The binder, an antibody Fv, covered a loop-rich surface of a 4Fe-4S dicluster domain-containing protein from a Deltaproteobacteria bacterium. Exposed backbone and cysteine-bearing loops lay in the middle of this patch, with glutamates and lysines on either side. Every structure and binding effect below was a computational judgement of a predicted interface, not a measurement.

Target: MIKPIPSLCTGCRICEIICSLTHESFIAPKQSRIRIRSNWPEEEKINLCVACEPKPCIDACPEVALSWDGYLRISESKCTGCFLCKEACPYGGIQTEKSKGFPFFCDTCLGEFQCVKWCPTKAVLKVE

Starting binder: VH: EVKLVESGGGLVKPGGSLKLSCAASGFTVSERSISWVRQTPEKRLEWVVSIDARGKTYYLDSVKGRFTVSRDNARNILYLQMTSLRSEDTAMYFCARSVRTDPRYNLFMVVWGAGTSVTVSS VL: DVLMTQTPLSLPVSLGDQASISCRSSQTLERGDGYYMLDWFLQKPGQSPKLLIYKADNRASGVPDRFSGSGSGTDFTLKISRVEAEDLGVYYCFQHRKYPYTFGGGTKLEIK

The predicted pose of the binder on its target:
């Protein structure tokens, strides 16, 4: 799982670039599973799935389309695209983009943790 | 084939009770969100209640406390128990279910029954 | 509650005309970055409602190309490019953004 440290974030958005490149095979920041949001004069917001214990996104789904398997999973056959899961996540970990139709979220890059590898200030860290 | 058939409508006096049935085929009633929607004599459509796959229920405020939705999984039937009926509850009652008919999404309220008529009159 | 205001209430047309129906909500219907929880239904005489357009601008399966939906935020439009006899009936917009879910008052599409 990944731990954000907002006080170390410079807002460079390298994590968005590498996350979208890894998953989409081209640079598409709107399809990044981690999102950096400017919050001047406060520290940056780092929005990603942090593998929180309560998983309110799963409980919020009226069709029971979400499940946990080391990372968050979605059943496309059950999902209605209502995005109640996005509203339920306090960490901004559920992403949407108008061409996708379904929510998307961190899958740890199947163990590669690319955003952790490329963050120049270690504002995102791999944790157990 | 997914189908929904409503029954149990009729004429009832104000303050009376009526139990509507929504018989499902082609799916299990607990798999998906199912809603009751009514159409008034003036042809207005009004959402009444939903029950989702978790079993959670959501009611229109004006029917809350008077109407109860429930499922009988063995018979594959959704029920709407109506009590303390009022003249404004007079309507055609439909049940409706989400179904995946688009490769991108599972859609809300795609399969509808033909409806069952409820008249509340003295 | 989210108020849904549909105009016009009655829309007389000749076959082959274009038709345009407006739906306004009292609150934004957006959830999920440009997705709008706004559907359009057609009810033909003696039938139950049938889904035409979902999430503002997506045609449901089997709906002809002459139907199109558009809009954002609180303002939505259904357009029919060339009205056919099978298109006659009552059109309803429907929001499922916030409980209680609500329908517009309906627009009757009928022959002049």
């Amino acid at each position: 799982m990944i731990k954000p440290i907002p006080s170390l974030c410079t807002g460079c958005r390298i994590c968005e670039i590498i996350c979208s490149l890894t998953h989409e095979s081209f640079i598409a920041p709107k399809q990044s599973r981690i999102r950096i949001r400017s919050n001047w004069p406060e520290e940056e917001k780092i929005n990603l799935c942090v593998a929180c214990e309560p998983k309110p996104c799963i409980d919020a789904c009226p069709e029971v389309a979400l499940s946990w398997d080391g990372y968050l999973r979605i059943s496309e056959s059950k999902c209605t695209g209502c995005f109640l899961c996005k509203e339920a996540c306090p960490y901004g970990g559920i992403q949407t983009e108008k061409s996708k139709g379904f929510p998307f979220f961190c899958d740890t890059c199947l163990g590669e943790f690319q955003c952790v590898k490329w963050c120049p200030t270690k504002a995102v860290l791999k944790v157990e | 084939e997914v189908k929904l058939v409503e029954s149990g409508g009729g004429l009832v006096k104000p303050g009376g009770s009526l139990k509507l049935s929504c018989a499902a085929s082609g799916f299990t009633v607990s798999e998906r969100s199912i809603s009751w929607v009514r159409q008034t004599p003036e042809k207005r459509l009004e959402w009444v209640v939903s029950i989702d796959a978790r079993g959670k229920t959501y009611y229109l405020d004006s029917v809350k406390g008077r109407f109860t939705v429930s499922r009988d999984n063995a018979r594959n039937i959704l029920y709407l128990q109506m009590t303390s009926l009022r003249s404004e509850d007079t309507a055609m009652y439909f049940c409706a279910r989400s179904v995946r008919t688009d490769p991108r999404y599972n859609l809300f309220m795609v399969v509808w029954g033909a409806g069952t008529s409820v008249t509340v009159s003295s | 509650d989210v108020l849904m205001t549909q105009t016009p209430l009655s829309l007389p047309v000749s076959l082959g005309d274009q038709a345009s129906i407006s739906c306004r909500s009292s609150q934004t219907l957006e959830r999920g970055d440009g997705y709008y929880m706004l559907d359009w239904f057609l009810q033909k005489p003696g039938q139950s409602p049938k889904l035409l357009i979902y999430k503002a601008d997506n045609r449901a399966s089997g709906v002809p190309d002459r139907f199109s939906g558009s809009g954002s935020g609180t303002d939505f439009t259904l357009k029919i490019s060339r009205v056919e006899a099978e298109d006659l009936g009552v059109y309803y917009c429907f929001q499922h953004r916030k409980y209680p879910y609500t329908f517009g008052g309906g627009t009757k599409l009928e022959i002049k």

Binder residues are marked VH or VL and numbered sequentially along each chain; unmarked residues are the target's. Each mutant was built on the incumbent, the best design so far, and compared with it.

## Mutant 1

VH Y105F/VL G32P altered a tyrosine resting on G101 and a glycine whose backbone hydrogen-bonded to T96. Once these replacements were introduced, the predicted interaction weakened sharply. No reliable pose emerged. Proline may have distorted the loop, but neither replacement was tested alone.

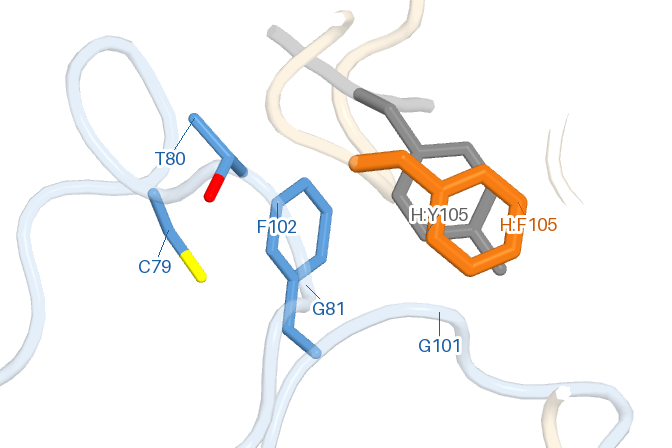
VH Y105F laid onto the earlier pose near target G101 and F102, with the old side chain gray, the new one orange and the target blue. In every panel, a dashed line is a polar contact in that particular model; the text follows the consensus of the predictions, so the two can differ.

## Mutant 2

In VH S33G/R104L/N106Y with VL G32S, the old serine had hydrogen-bonded to E63, the arginine had grazed F102, the asparagine had bonded to the K78 and C79 backbone, and the glycine to T96. Predicted affinity seemed far lower than the incumbent's. The complex could not be modelled with confidence, leaving the cause open.

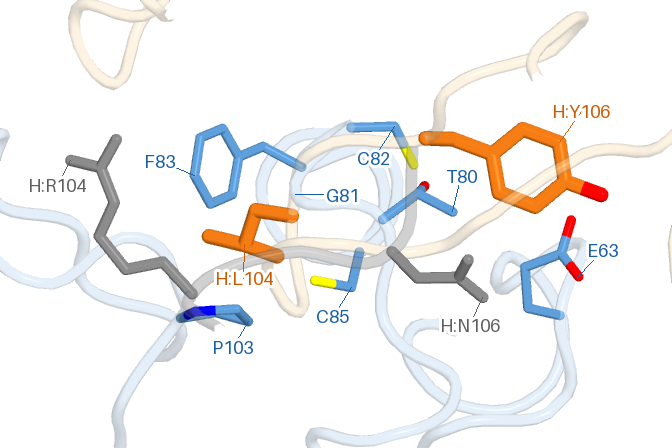
VH R104L/N106Y laid onto the earlier pose near target T80, G81 and F83.

## Mutant 3

VL R31N/G32F/K55N/R97Y replaced the arginines paired with E87, the glycine at T96 and a lysine bonded to the T80 and G81 backbone. The combination was predicted to be strongly affinity-reducing. Its placement was uncertain; leaving E87 without positive partners plausibly contributed.

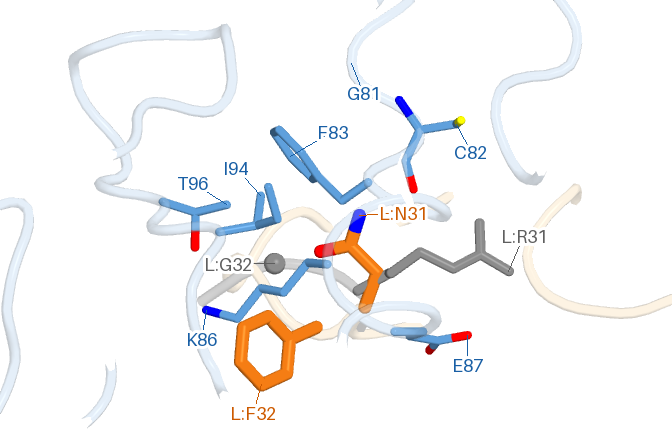
VL R31N/G32F laid onto the earlier pose near target F83, E87 and T96.

## Mutant 4

VL R31Y changed only the CDR-L1 arginine that bridged to E87, bonded to the C82 backbone and lay against F83 and L84. Relative to the incumbent, computed binding deteriorated severely. No dependable pose was found. The site probably needed a flexible, positive side chain, and tyrosine was neither.

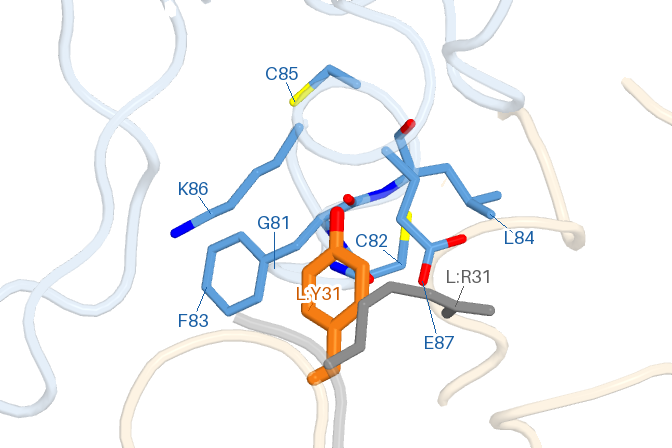
VL R31Y laid onto the earlier pose near target C82, F83 and E87.

## Mutant 5

VH N106G/VL Y35P removed the asparagine beside C79 and a tyrosine that packed against F83, E97 and K98 while bonding to nearby backbone. With both introduced, the modelled interaction became much weaker. The pose was unresolved, though losing the ring's broad contact was a plausible cost.

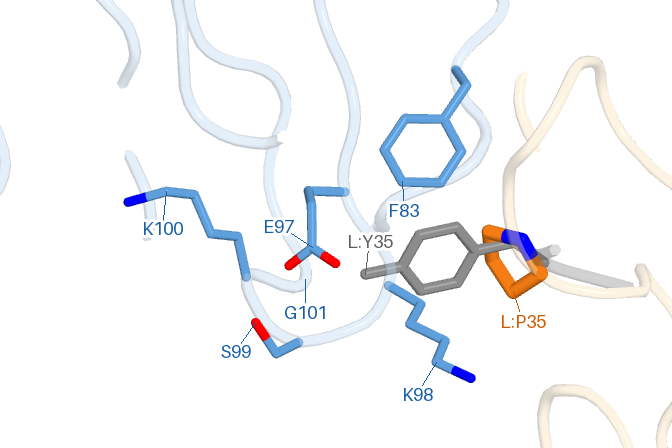
VL Y35P laid onto the earlier pose near target F83, E97 and K98.

## Mutant 6

VL Y35F took just the hydroxyl from that tyrosine, which had hydrogen-bonded to the backbone of E97, K98 and G101. This mutant's predicted affinity appeared higher, and it became the incumbent. Phenylalanine kept the packing against F83, E97 and K98 without the hydrogen bonds. Those bonds perhaps had not repaid the cost of stripping water from the hydroxyl.

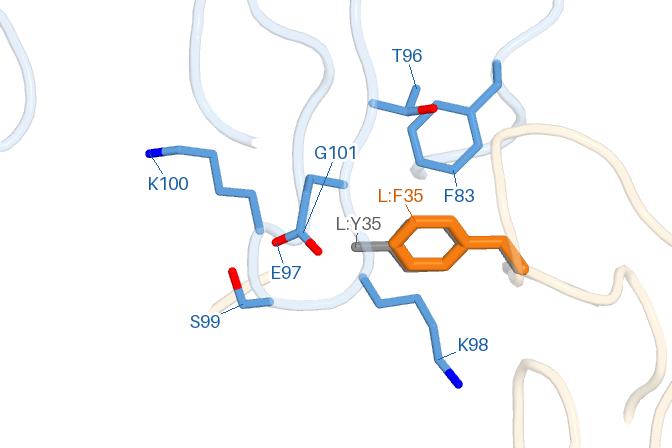
VL Y35F beside target F83, E97, K98 and G101.

## Mutant 7

VH E31Q/D52Y/V110I with VL D33E changed a glutamate grazing E63, an aspartate against P62, a valine without steady target contact and an aspartate paired with K86. The set was computed to be affinity-enhancing and was carried forward.

VL E33 formed a salt bridge with R35 instead, and its backbone bonded to T96. VH Y52 lay against P62, while VH Q31 and VH I110 still made little or no contact. Glutamate's longer reach and a ring against proline were both plausible benefits, but neither was isolated.

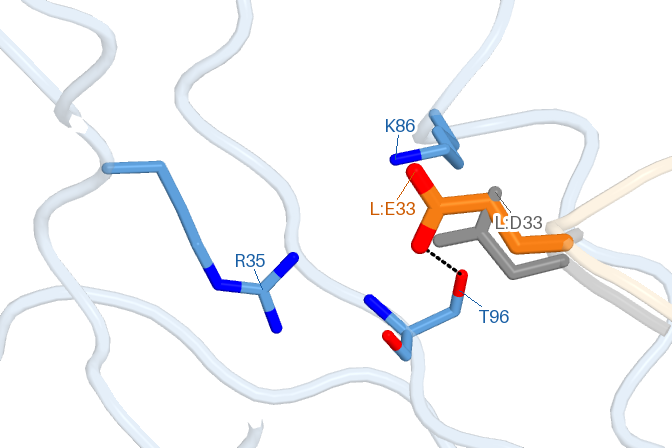
VL D33E among target R35, K86 and T96.

## Mutant 8

VH Q31E/N106G with VL F35Y/R97Y altered light contacts with E63 and G101, the ring against F83 and a salt bridge to E87, respectively. Against the incumbent, predicted binding fell steeply. VL Y35 regained backbone hydrogen bonds, but VL Y97 only brushed E87, and VL D57 lost its bridge to K98. The missing charge pairs may have mattered.

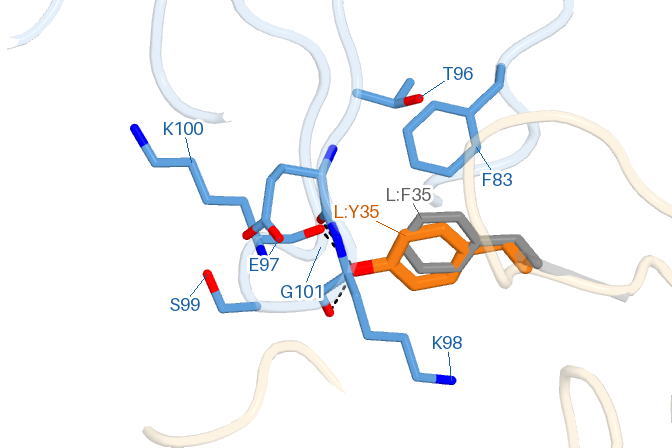
VL F35Y beside target F83, E97, K98 and K100.

## Mutant 9

In VH R100S/N106V with VL G32S/E33I, the CDR-H3 arginine had bonded to the E76 and C79 backbone and the glutamate had paired with R35; the others had made only glancing contact. Once these were introduced, the predicted interaction weakened greatly. VL S32 bonded to K86 and T96, but VH S100, VH V106 and VL I33 scarcely reached the target. Losing the long, charged side chains probably outweighed the gain.

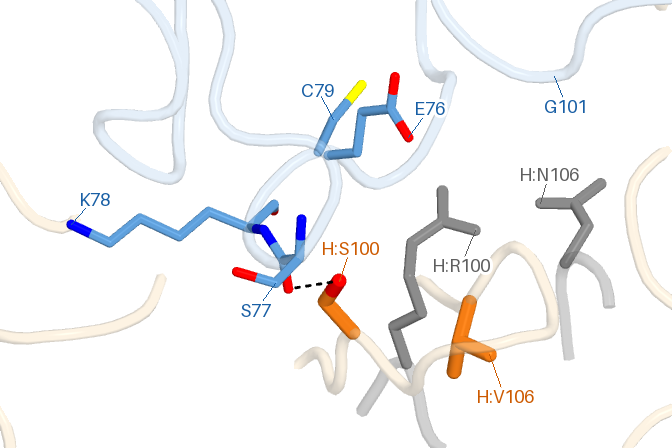
VH R100S/N106V near target E76, S77 and C79.

## Mutant 10

VH R54P/VL R31K replaced an arginine against V64 and the one spanning C82 and E87. Modelled affinity seemed much lower than the incumbent's. Lysine reproduced the old contacts and proline touched P62, E63 and V64, but the pose shifted, breaking the backbone bonds from VH A53 to P62 and VH S33 to E63. This suggested that proline had disturbed CDR-H2, without clearing the lysine.

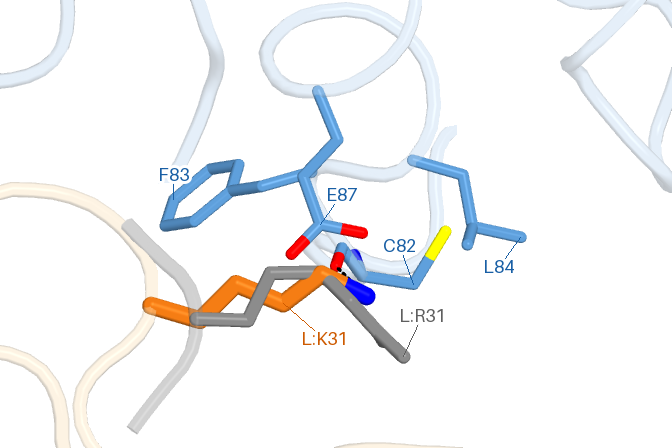
VL R31K beside target C82, F83, L84 and E87.

## Mutant 11

VH Q31E/Y52N with VL R31L/F35Y changed the residues at E63, P62, E87 and F83, respectively. Together they were predicted to reduce affinity greatly. No trustworthy pose resulted. Leucine, like the tyrosine tried earlier at VL 31, could not balance E87, a likely contributor.

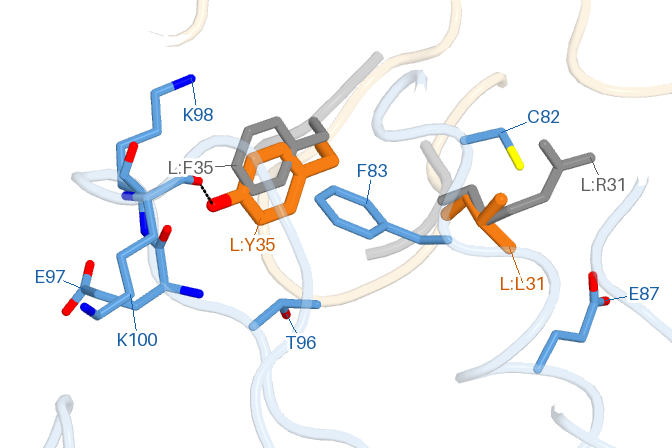
VL R31L/F35Y near target F83, E87 and K98.

## Mutant 12

VH R32W with VL R31E/F35Y/R97F replaced an arginine contacting E63 and K78, both partners of E87 and the ring against F83. Computed binding deteriorated heavily relative to the incumbent. The binder could not be placed confidently. E87 would have faced a like charge, although the other replacements could also have hurt.

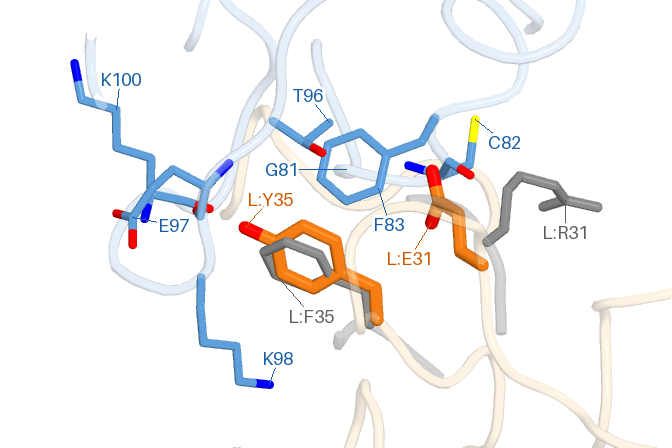
VL R31E/F35Y laid onto the earlier pose near target C82, F83 and K98.

## Mutant 13

VH R32E reversed the charge of the CDR-H1 arginine that bridged to E63, packed against K78 and bonded to its backbone. With this replacement alone, the predicted interaction weakened sharply. The glutamate held no steady contact, the pose moved, and the backbone bonds to P62 and E63 broke. It was probably too short to take over arginine's contacts and may have been repelled by E63.

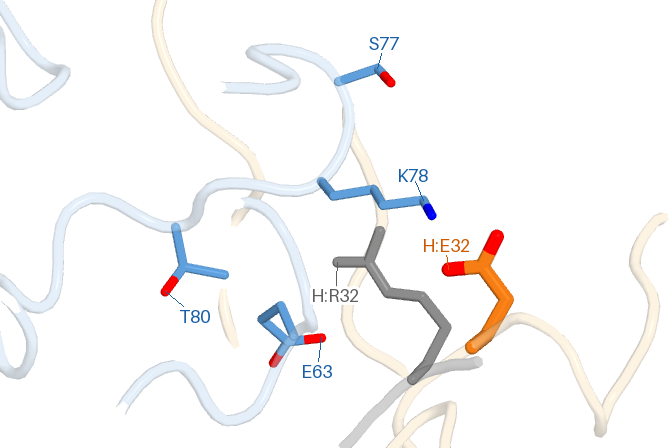
VH R32E near target E63, S77 and K78.

## Mutant 14

VL E33D/F35Y returned the glutamate paired with R35 and the phenylalanine against F83 to their starting identities. Predicted affinity appeared far below the incumbent's. Aspartate paired with K86 again, tyrosine bonded to the K98 and K100 backbone, and the bridge from VL D57 to K98 disappeared. The extra hydrogen bonds apparently did not compensate, consistent with mutant 6.

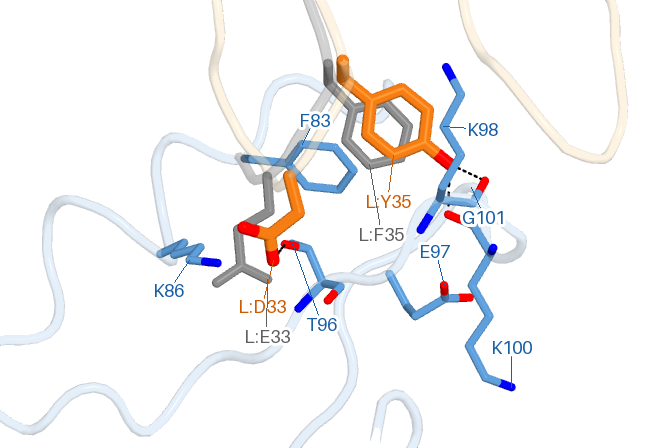
VL E33D/F35Y near target F83, K86, K98 and K100.

## Mutant 15

VH R32G/S33G/Y52N with VL K55Y altered the CDR-H1 pair at E63, the ring on P62 and the lysine bonded to the G81 backbone. The combination was modelled as strongly affinity-reducing. VL Y55 bonded to the T80 and G81 backbone and VH N52 still met P62, but VH G32 only grazed E63. Losing that arginine again, and loosening the loop with glycines, may have been responsible.

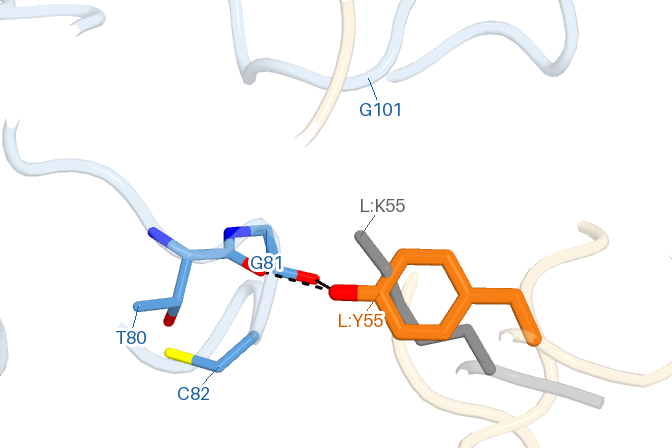
VL K55Y beside target T80, G81 and C82.

## Mutant 16

VH F108T/VL F35D replaced the rings packed against T80 and F83. Relative to the incumbent, expected binding dropped steeply. No convincing pose was obtained. Small polar side chains probably covered these surfaces poorly, and aspartate would have brought negative charge near E97.

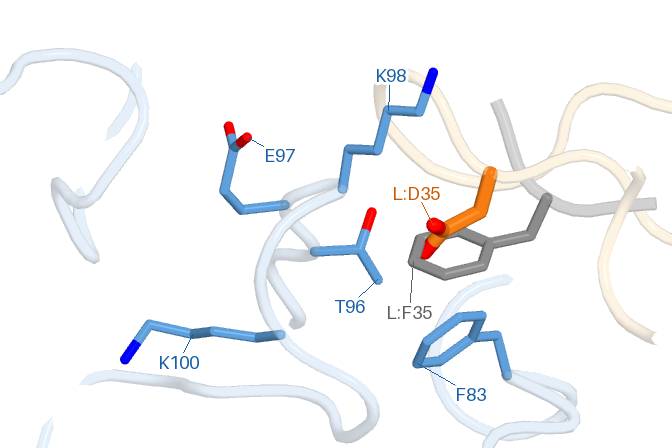
VL F35D near target F83, E97 and K98.

## Mutant 17

VH F108L/VL Y99F changed the ring against T80 and a CDR-L3 tyrosine without steady target contact. Once both were introduced, the predicted interaction strengthened, and this mutant became the incumbent. Leucine kept the T80 contact, VL F99 stayed off the target, and VH P103 newly packed against E76 and F102. A smaller hydrophobic residue may have let CDR-H3 settle closer, though the replacements were not separated.

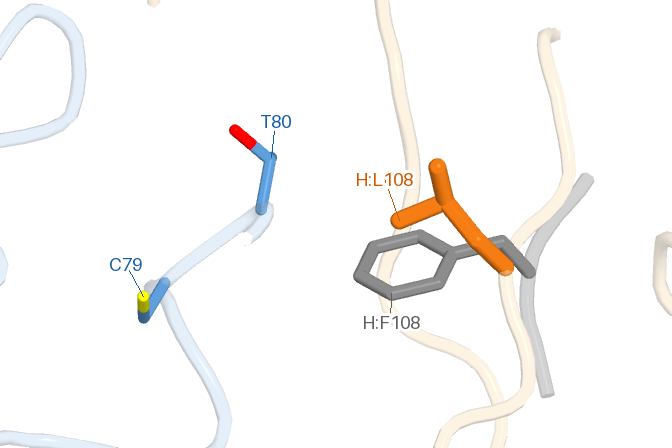
VH F108L beside target C79 and T80.

## What the target wanted

Mutant 17 was the best design overall, with a confidently modelled interface and far better predicted binding than the start. It carried VH E31Q/D52Y/F108L/V110I and VL D33E/Y35F/Y99F.

Final binder: VH: EVKLVESGGGLVKPGGSLKLSCAASGFTVSQRSISWVRQTPEKRLEWVVSIYARGKTYYLDSVKGRFTVSRDNARNILYLQMTSLRSEDTAMYFCARSVRTDPRYNLLMIVWGAGTSVTVSS VL: DVLMTQTPLSLPVSLGDQASISCRSSQTLERGEGFYMLDWFLQKPGQSPKLLIYKADNRASGVPDRFSGSGSGTDFTLKISRVEAEDLGVYYCFQHRKFPYTFGGGTKLEIK

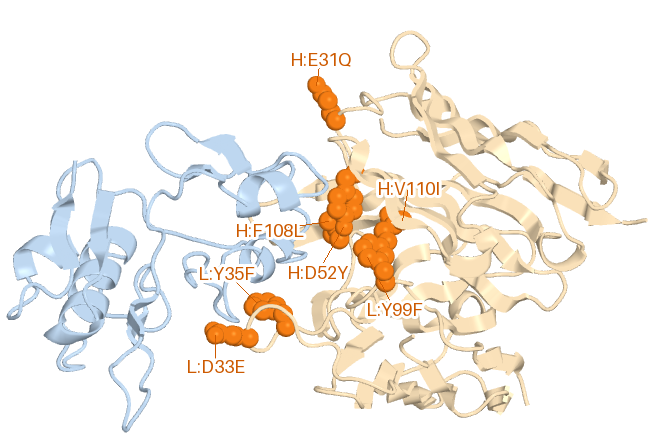
The final complex, with the target pale blue, the binder pale orange and side chains changed from the start as orange spheres.

The predictions favored arginine at VL 31 facing E87, phenylalanine at VL 35 against F83, E97 and K98, and arginine over glutamate at VH 32, even though it finished close to the like charge of K78. Each of these preferences rested on a single replacement.

Evidence from combined replacements was less direct. It favored glutamate at VL 33 reaching R35 and, in the final model, R37; arginines at VL 97 for E87 and VH 100 for the C79 backbone; tyrosine at VH 52 on P62; and leucine at VH 108 on T80. The better models also kept the backbone bonds from VH S33 and VH A53 to E63 and P62.

The predictions argued against removing positive charge near E87, restoring the hydroxyl at VL 35, and putting small polar residues in place of hydrophobic packing. Every mutant that introduced proline or glycine into a contact loop also fared poorly, though always alongside other replacements.